# Pairing with the edge of a substrate-binding domain

A protein surface that puts backbone groups beside oily and charged side chains poses a double problem: a binder must replace the hydrogen bonds that water supplies while fitting the side chains next door. Here the target is a substrate-binding domain-containing protein from Pseudomonadota, and its partner is a 79-residue minibinder.

The target: MTAEVFEAVLDNRAELGLATQRPEDPRLAVPLFTREVLELVVPAQERVQGWDDLARLGFIDHPDGHDMATRLLSRCFPGNPGIRRLSRRGFTNQIGLILALVAEGLGFSVLPRFAGEAFAHAEAIRVVDDIPAVVDTLWLLHRAEWPLPARASRAVEWLKARLVDTRPKG

The starting binder: RSRVRIETPFNNGRPFKRVVSGDNYRVTAEFKDGVGTLTIERKGKRPVRLKNAPSNDYIYEIVLSEDSISINVIPASAQ

Co-folded model of the target and the binder:
């Protein structure tokens, strides 16, 4: 996931990229994009008191899903058997589809806060309360030869808008 | 288990419709009037619909298993 974003920016297939890990390649400039709290998102009618509830629900994965879920769930449920032991009910790189599948009861997922805030059917999902805060860092990647603060700012707003545009409307 | 790769050739504005069916899932990818739509149908559940899904310059990779669904949208090429 992250390596694919690095290569896309370096090969000029993308002018900008987002990554959860900061590369040390001098050809890339890697300013901080944002920091977001990770959220455990379940169907609205579900209550999660322990790992067995998540095992029953099943996991809806995404490209960063294993990393995010591992970091959050190791804090929420120390000593858990690991997310690899869970039934994987789905996988998608489309944030809106992840949330739509959770809303329809297919499983749970772990996502940054901005994803849940943008979801059109927020009443059908629930963010689990009383969990330890885990903050994810997102880095903006672009080629180092173009230090474009104003351009980067416009691109940041453009990326945020495109993330919102992937939501289903129903 | 069904595994299907749908590559949507790029021709902006041309409509297309592709259906991928498995044992427990049916996924319809449709592009019409500049709007991409993915619809997922499951037995006993309401359809899940993603409107405004990417539909130009992308490859849809859809893998359907008995109890799992994978949908990836991958850029076909850089300009």
């Amino acid at each position: 996931m992250t390596a694919e974003v690095f290569e896309a920016v370096l090969d000029n297939r993308a002018e900008l990229g987002l990554a959860t890990q900061r590369p040390e390649d001098p050809r890339l400039a890697v300013p901080l994009f944002t920091r977001e709290v990770l959220e455990l998102v379940v169907p609205a009618q579900e209550r999660v008191q322990g790992w067995d509830d998540l095992a029953r629900l099943g996991f809806i994965d995404h490209p960063d899903g294993h990393d995010m879920a591992t970091r959050l769930l190791s804090r929420c449920f120390p000593g858990n058997p690991g997310i690899r032991r869970l039934s994987r009910r789905g996988f998608t790189n489309q944030i809106g589809l992840i949330l739509a599948l959770v809303a329809e009861g297919l499983g749970f997922s772990v996502l940054p806060r901005f994803a849940g805030e943008a979801f059109a059917h927020a009443e059908a999902i629930r963010v689990v309360d009383d969990i330890p805060a885990v903050v994810d860092t997102l880095w903006l990647l672009h080629r180092a030869e173009w230090p474009l603060p104003a351009r980067a700012s416009r691109a940041v707003e453009w990326l945020k808008a495109r993330l919102v545009d992937t939501r289903p409307k129903g | 288990r069904s595994r299907v790769r749908i590559e949507t050739p790029f021709n902006n504005g041309r409509p297309f419709k592709r259906v991928v069916s498995g044992d427990n899932y049916r996924v319809t990818a449709e592009f019409k009037d500049g709007v991409g739509t993915l619809t997922i149908e499951r037995k006993g559940k309401r359809p899940v619909r993603l409107k405004n899904a990417p539909s130009n310059d992308y490859i849809y990779e859809i893998v359907l298993s008995e109890d799992s669904i994978s949908i990836n949208v991958i850029p076909a090429s850089a300009q």

Every structure, and the effect of every substitution, is computed rather than measured.

At the start, the binder's Ile69, Ile71 and Val73 hydrogen-bond through their backbone to the target's Arg89 and Phe91 through Asn93. On other binder strands, Ile40, Val48 and Leu50 rest against the target's Leu97, Ala100 with Glu104, and Gln94, respectively. Substitutions are always in the binder, and each round builds on the best design so far, the reference.

## The pairing strand and its neighbors

Would lysine 51 to proline beat the reference? No, the two are predicted to tie. Neither residue at this strand position holds a steady contact, although binder Tyr25 now settles against target Leu106.

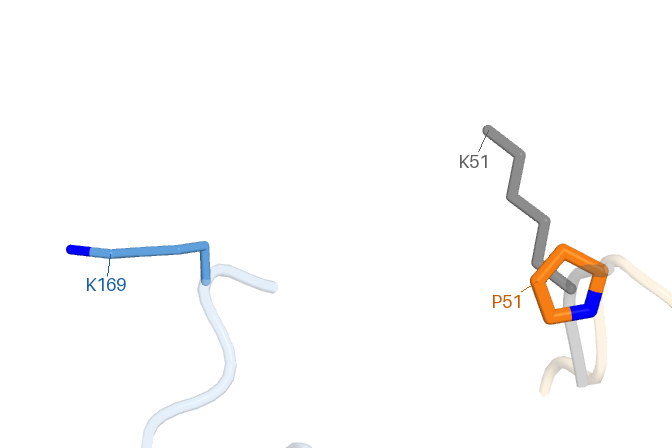
Lysine 51 to proline near target Lys169, with the old side chain gray, the new one orange and target residues blue. These views use one predicted model apiece and draw its polar contacts as dashes; the discussion ignores those that don't recur across predictions.

Which way does binding move with valine 48 to alanine, serine 68 to aspartate and isoleucine 69 to alanine? Sharply down, in the prediction, with no reliable pose. Val48 lay against the target's helix, Ser68 against its Arg89, and Ile69 paired with its backbone. Shrinking two hydrophobic side chains may be the cost, but none is isolated.

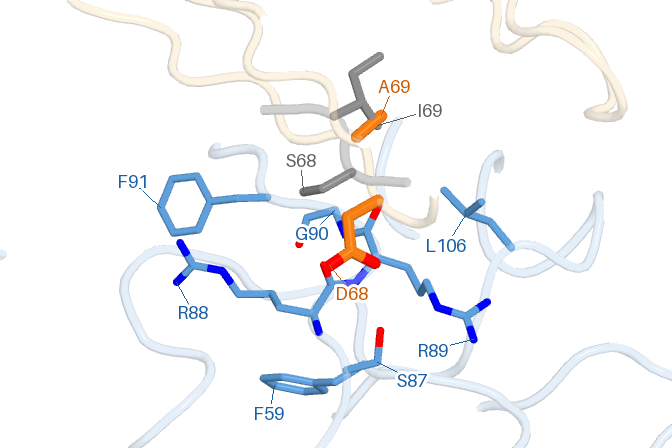
Isoleucine 69 to alanine and serine 68 to aspartate, overlaid on the earlier pose near target Arg89, Phe91 and Leu106.

Is isoleucine 69 to proline at least as good as the reference? No, it is predicted to fall short, and its placement is uncertain. Ile69 forms backbone hydrogen bonds with target Arg89 and Phe91. Proline has no amide hydrogen to donate, so it probably disrupts that pairing.

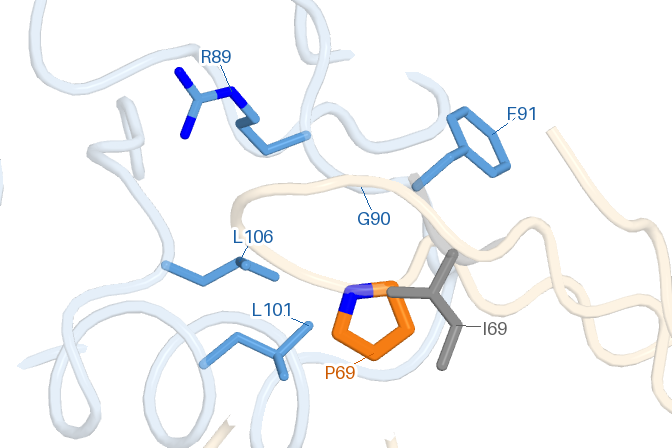
Isoleucine 69 to proline, overlaid on the earlier pose beside target Arg89, Gly90 and Phe91.

Would leucine 50 to arginine, asparagine 52 to arginine and isoleucine 71 to valine outperform the reference? No, a tie is expected. Position 50 moves from target Gln94 to Gly96, and the loop's new Arg52 grazes Gln94. Val71 keeps isoleucine's hydrogen bonds and its contact with target Leu97.

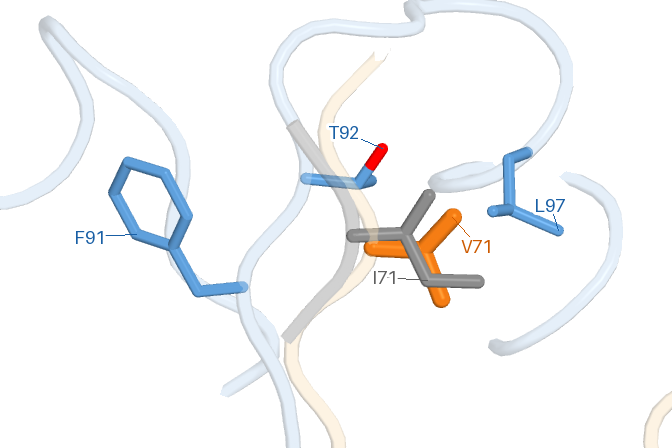
Isoleucine 71 to valine beside target Phe91, Thr92 and Leu97.

## Facing the helix

What happens with isoleucine 40 to threonine, valine 48 to arginine and alanine 78 to serine? Predicted binding deteriorates, and no dependable pose emerges. Ile40 covered target Leu97, Val48 met Ala100 and Glu104, and Ala78 had no steady partner. Polar replacements may suit this largely oily patch poorly.

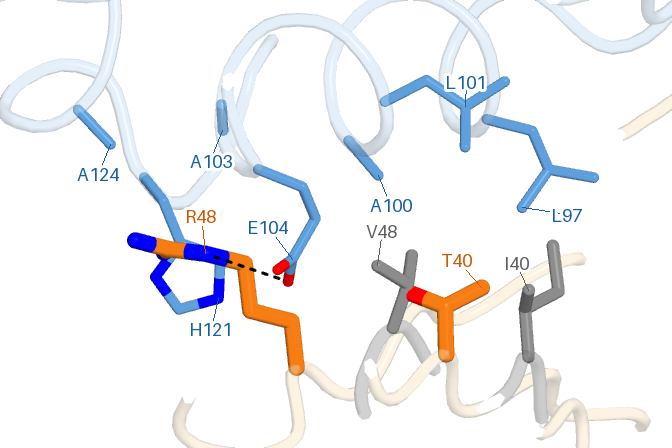
Valine 48 to arginine and isoleucine 40 to threonine near target Leu97, Ala100 and Glu104.

Can tyrosine 25 to valine, arginine 42 to histidine and leucine 50 to glutamate match the reference? No, they are computed to do worse, with the docking unresolved. Tyr25 and Arg42 brushed target Leu106, Arg42 also reached Glu104, and Leu50 lay on Gln94. Any of the three could be responsible.

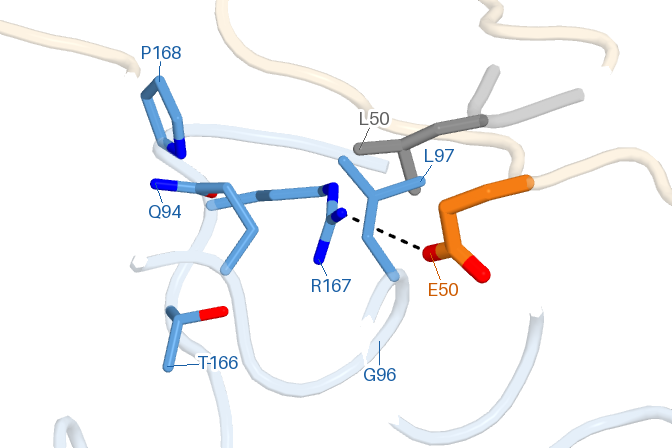
Leucine 50 to glutamate near target Gln94, Gly96 and Leu97.

Would arginine 42 to glutamate improve on the reference? No, it is predicted to underperform and lacks a trustworthy pose. Arg42 only skims target Glu104 and Leu106, but charge acts at a distance, so trading attraction to Glu104 for repulsion is a plausible cause.

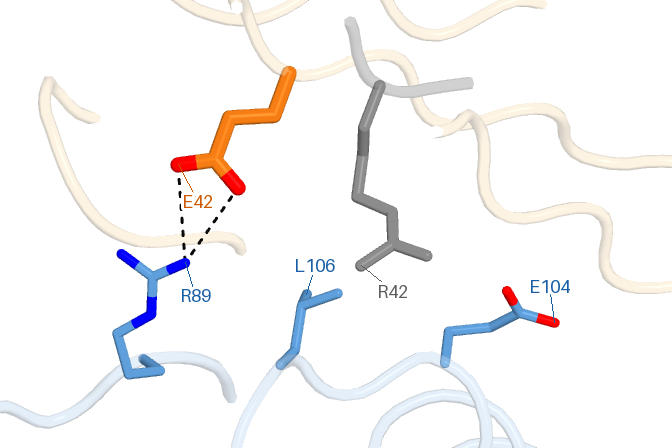
Arginine 42 to glutamate near target Arg89, Glu104 and Leu106.

## A terminal loop and the strand pair

Does alanine 78 to glutamine move binding either way? Modelled binding stays about level. Neither side chain, close to the binder's end, engages the target steadily.

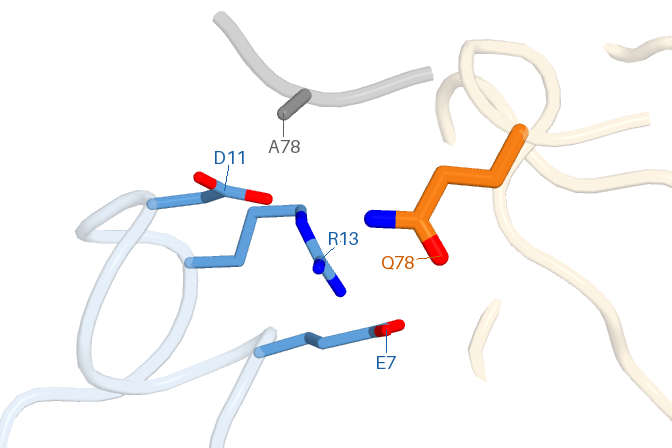
Alanine 78 to glutamine, with the old binder overlaid on the new pose, near target Glu7, Asp11 and Arg13.

Does isoleucine 71 to valine, on its own, reach the reference's standard? Yes, it is predicted to surpass it by far, and it becomes the reference. Position 71 keeps its hydrogen bonds to target Phe91 and Thr92 but, like binder Ile40, releases Leu97. The pose shifts: binder Leu50 leaves Gln94 for Ala100 and Leu101, while Val48 trades Ala100 for Leu106.

This better hydrophobic seating probably explains the gain. The earlier valine variant carried Arg50 and Arg52, which may have prevented it.

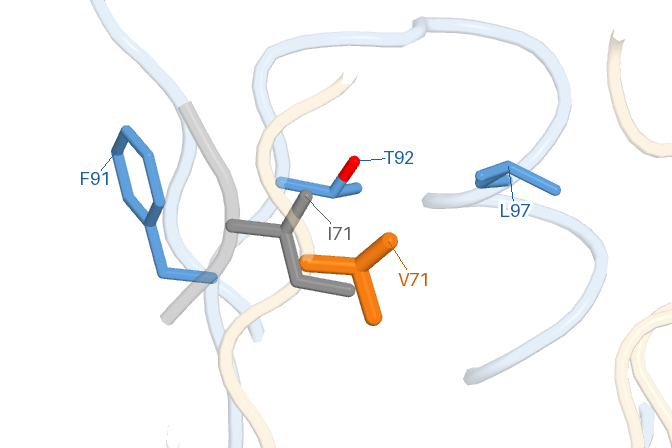
Isoleucine 71 to valine beside target Phe91, Thr92 and Leu97.

Would valine 48 to threonine, arginine 49 to lysine and isoleucine 69 to proline beat this reference? No, predicted binding is far worse, with no credible pose. Val48 and Ile69 both covered target Leu106, while Arg49 grazed Glu104. Proline already hurt alone, making it the likeliest culprit.

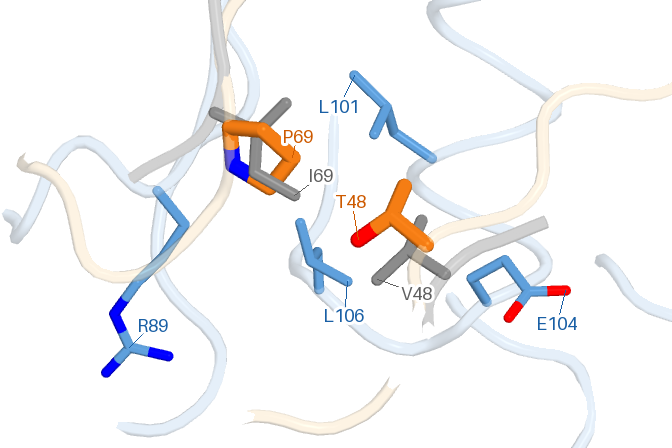
Isoleucine 69 to proline and valine 48 to threonine, overlaid on the earlier pose near target Arg89, Leu101, Glu104 and Leu106.

Where do leucine 50 to glutamate, serine 70 to isoleucine and asparagine 72 to leucine take binding? Steeply downward, the prediction says. Ile70 and Leu72 both lean on target Phe91, but position 50 slips from Ala100 and Leu101 to Gly96 and Leu97. Binder Val48 returns from Leu106 to Ala100, and Val71 meets Leu97. The pose resembles the starting one, perhaps because glutamate resists burial in leucine's oily seat.

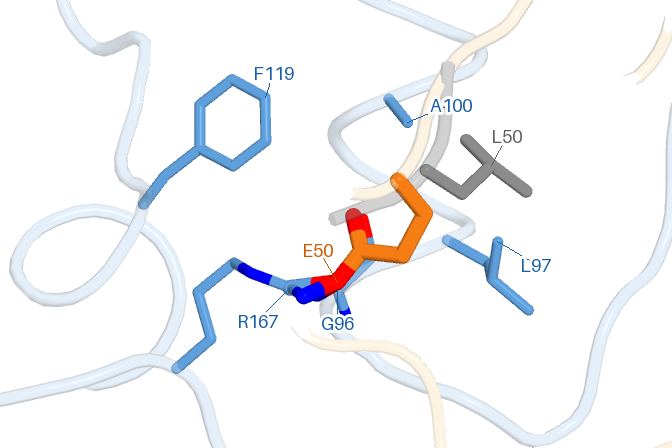
Leucine 50 to glutamate, with the old binder overlaid on the new pose, near target Gly96, Leu97 and Ala100.

## Around the rim

Do asparagine 12 to aspartate, lysine 51 to glutamate and tyrosine 58 to histidine hold up against the reference? Yes, they are predicted to roughly match it, and the reference stays. Glu51 hydrogen-bonds to target His121, which lysine simply lay against, but binder Val48 loses Leu106. Positions 12 and 58 remain unengaged.

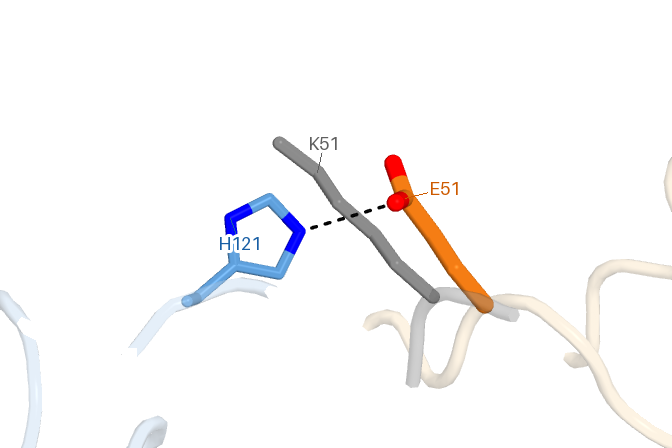
Lysine 51 to glutamate beside target His121.

Would glutamate 41 to isoleucine come out ahead? No, the computed result is a tie. This strand position has no steady target contact with either side chain.

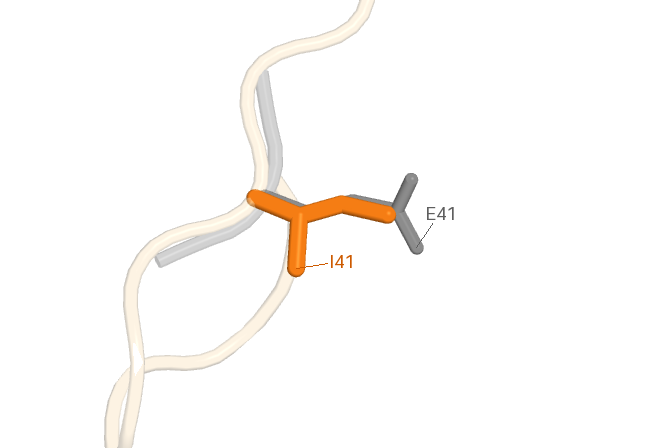
Glutamate 41 to isoleucine, with no target residue close enough to draw.

## Along the pairing strand

Which way do serine 65 to threonine, serine 70 to asparagine and valine 71 to isoleucine push binding? Upward, by prediction, and this variant becomes the reference. Asn70 lies against target Phe91, which serine hardly reached, and binder Leu50 adds Leu97. Thr65 has no steady contact, and Ile71 retains the backbone bonds. No single substitution earns the credit, but the improved seating evidently does not require valine.

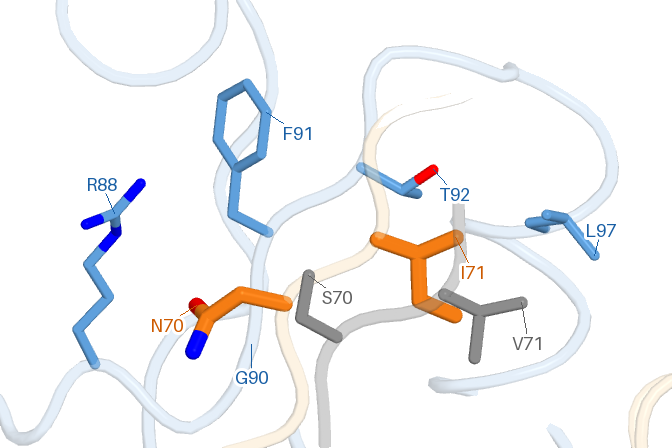
Valine 71 to isoleucine and serine 70 to asparagine near target Phe91, Thr92 and Leu97.

Are alanine 53 to leucine, asparagine 56 to tyrosine and asparagine 70 to threonine as good as the reference? No, they are expected to fall short. The loop's Leu53 presses on target Leu97, which alanine grazed, Thr70 still meets Phe91, and position 56 stays unengaged. However, binder Pro54 leaves Gln94 and Asn72 loses its hydrogen bond to Asn93, losses that may outweigh the added packing.

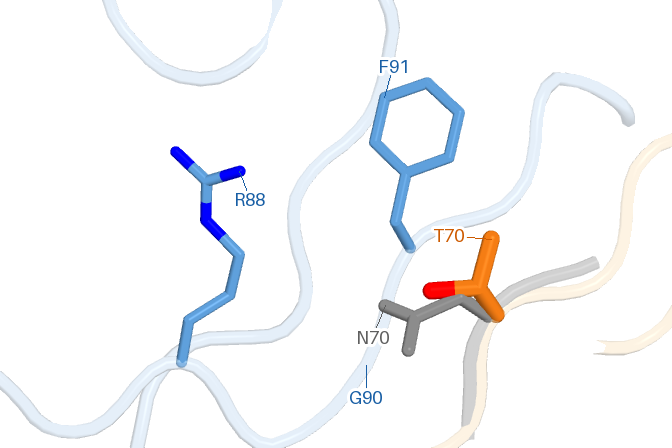
Asparagine 70 to threonine beside target Arg88, Gly90 and Phe91.

Would proline 47 to leucine, lysine 51 to histidine and isoleucine 69 to leucine outdo the reference? No, they are predicted to do far worse. Positions 47 and 51 remain marginal, and binder Asp67 and Asn70 gain hydrogen bonds. Leu69 keeps the backbone pairing but loses target Leu101 and Leu106, while binder Pro54 leaves Gln94. Isoleucine's branching may fit better, though this combination cannot prove it.

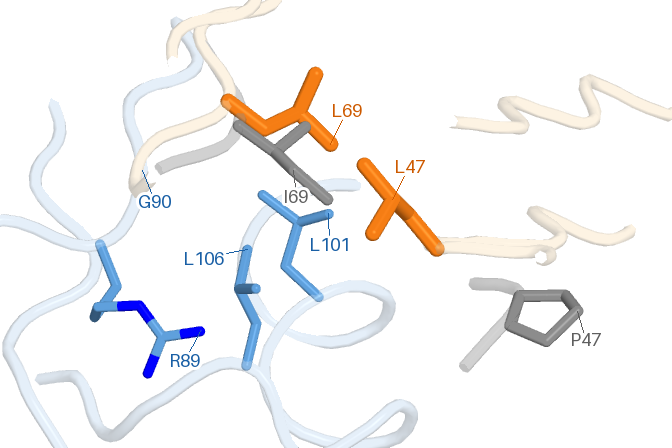
Isoleucine 69 to leucine and proline 47 to leucine near target Arg89, Leu101 and Leu106.

## What this target wants

The best design differs from the start only by Thr65 and Asn70, yet is predicted to bind far better, with a confidently modelled interface.

Its sequence: RSRVRIETPFNNGRPFKRVVSGDNYRVTAEFKDGVGTLTIERKGKRPVRLKNAPSNDYIYEIVLTEDSININVIPASAQ

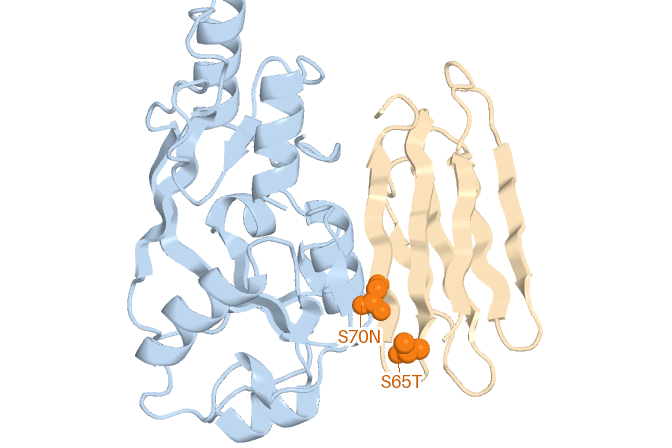
The final complex, target pale blue and binder pale orange, with side chains that differ from the start as orange spheres.

The predictions favor an unbroken binder strand at positions 69 to 73, hydrogen-bonded along the target's Arg89 to Asn93. They favor isoleucine at 69, reaching target Leu101 and Leu106, and valine or isoleucine at 71, depending on context. Binder Asn70 rests on Phe91, and Asn72 bonds to Asn93.

Beside that strand, the preferred side chains are hydrophobic: binder Val48 against Glu104 and Leu106, Leu50 across Leu97, Ala100 and Leu101, and Pro54 on Gln94 and Leu97. At the edge, binder Arg46 bonds to the backbone of target Glu104, while positions 41 and 78 appear permissive.

The predictions argue against proline at 69 and glutamate at 42. On the weaker evidence of combined substitutions, they also disfavor glutamate at 50, small or polar residues at 48, and alanine or leucine at 69.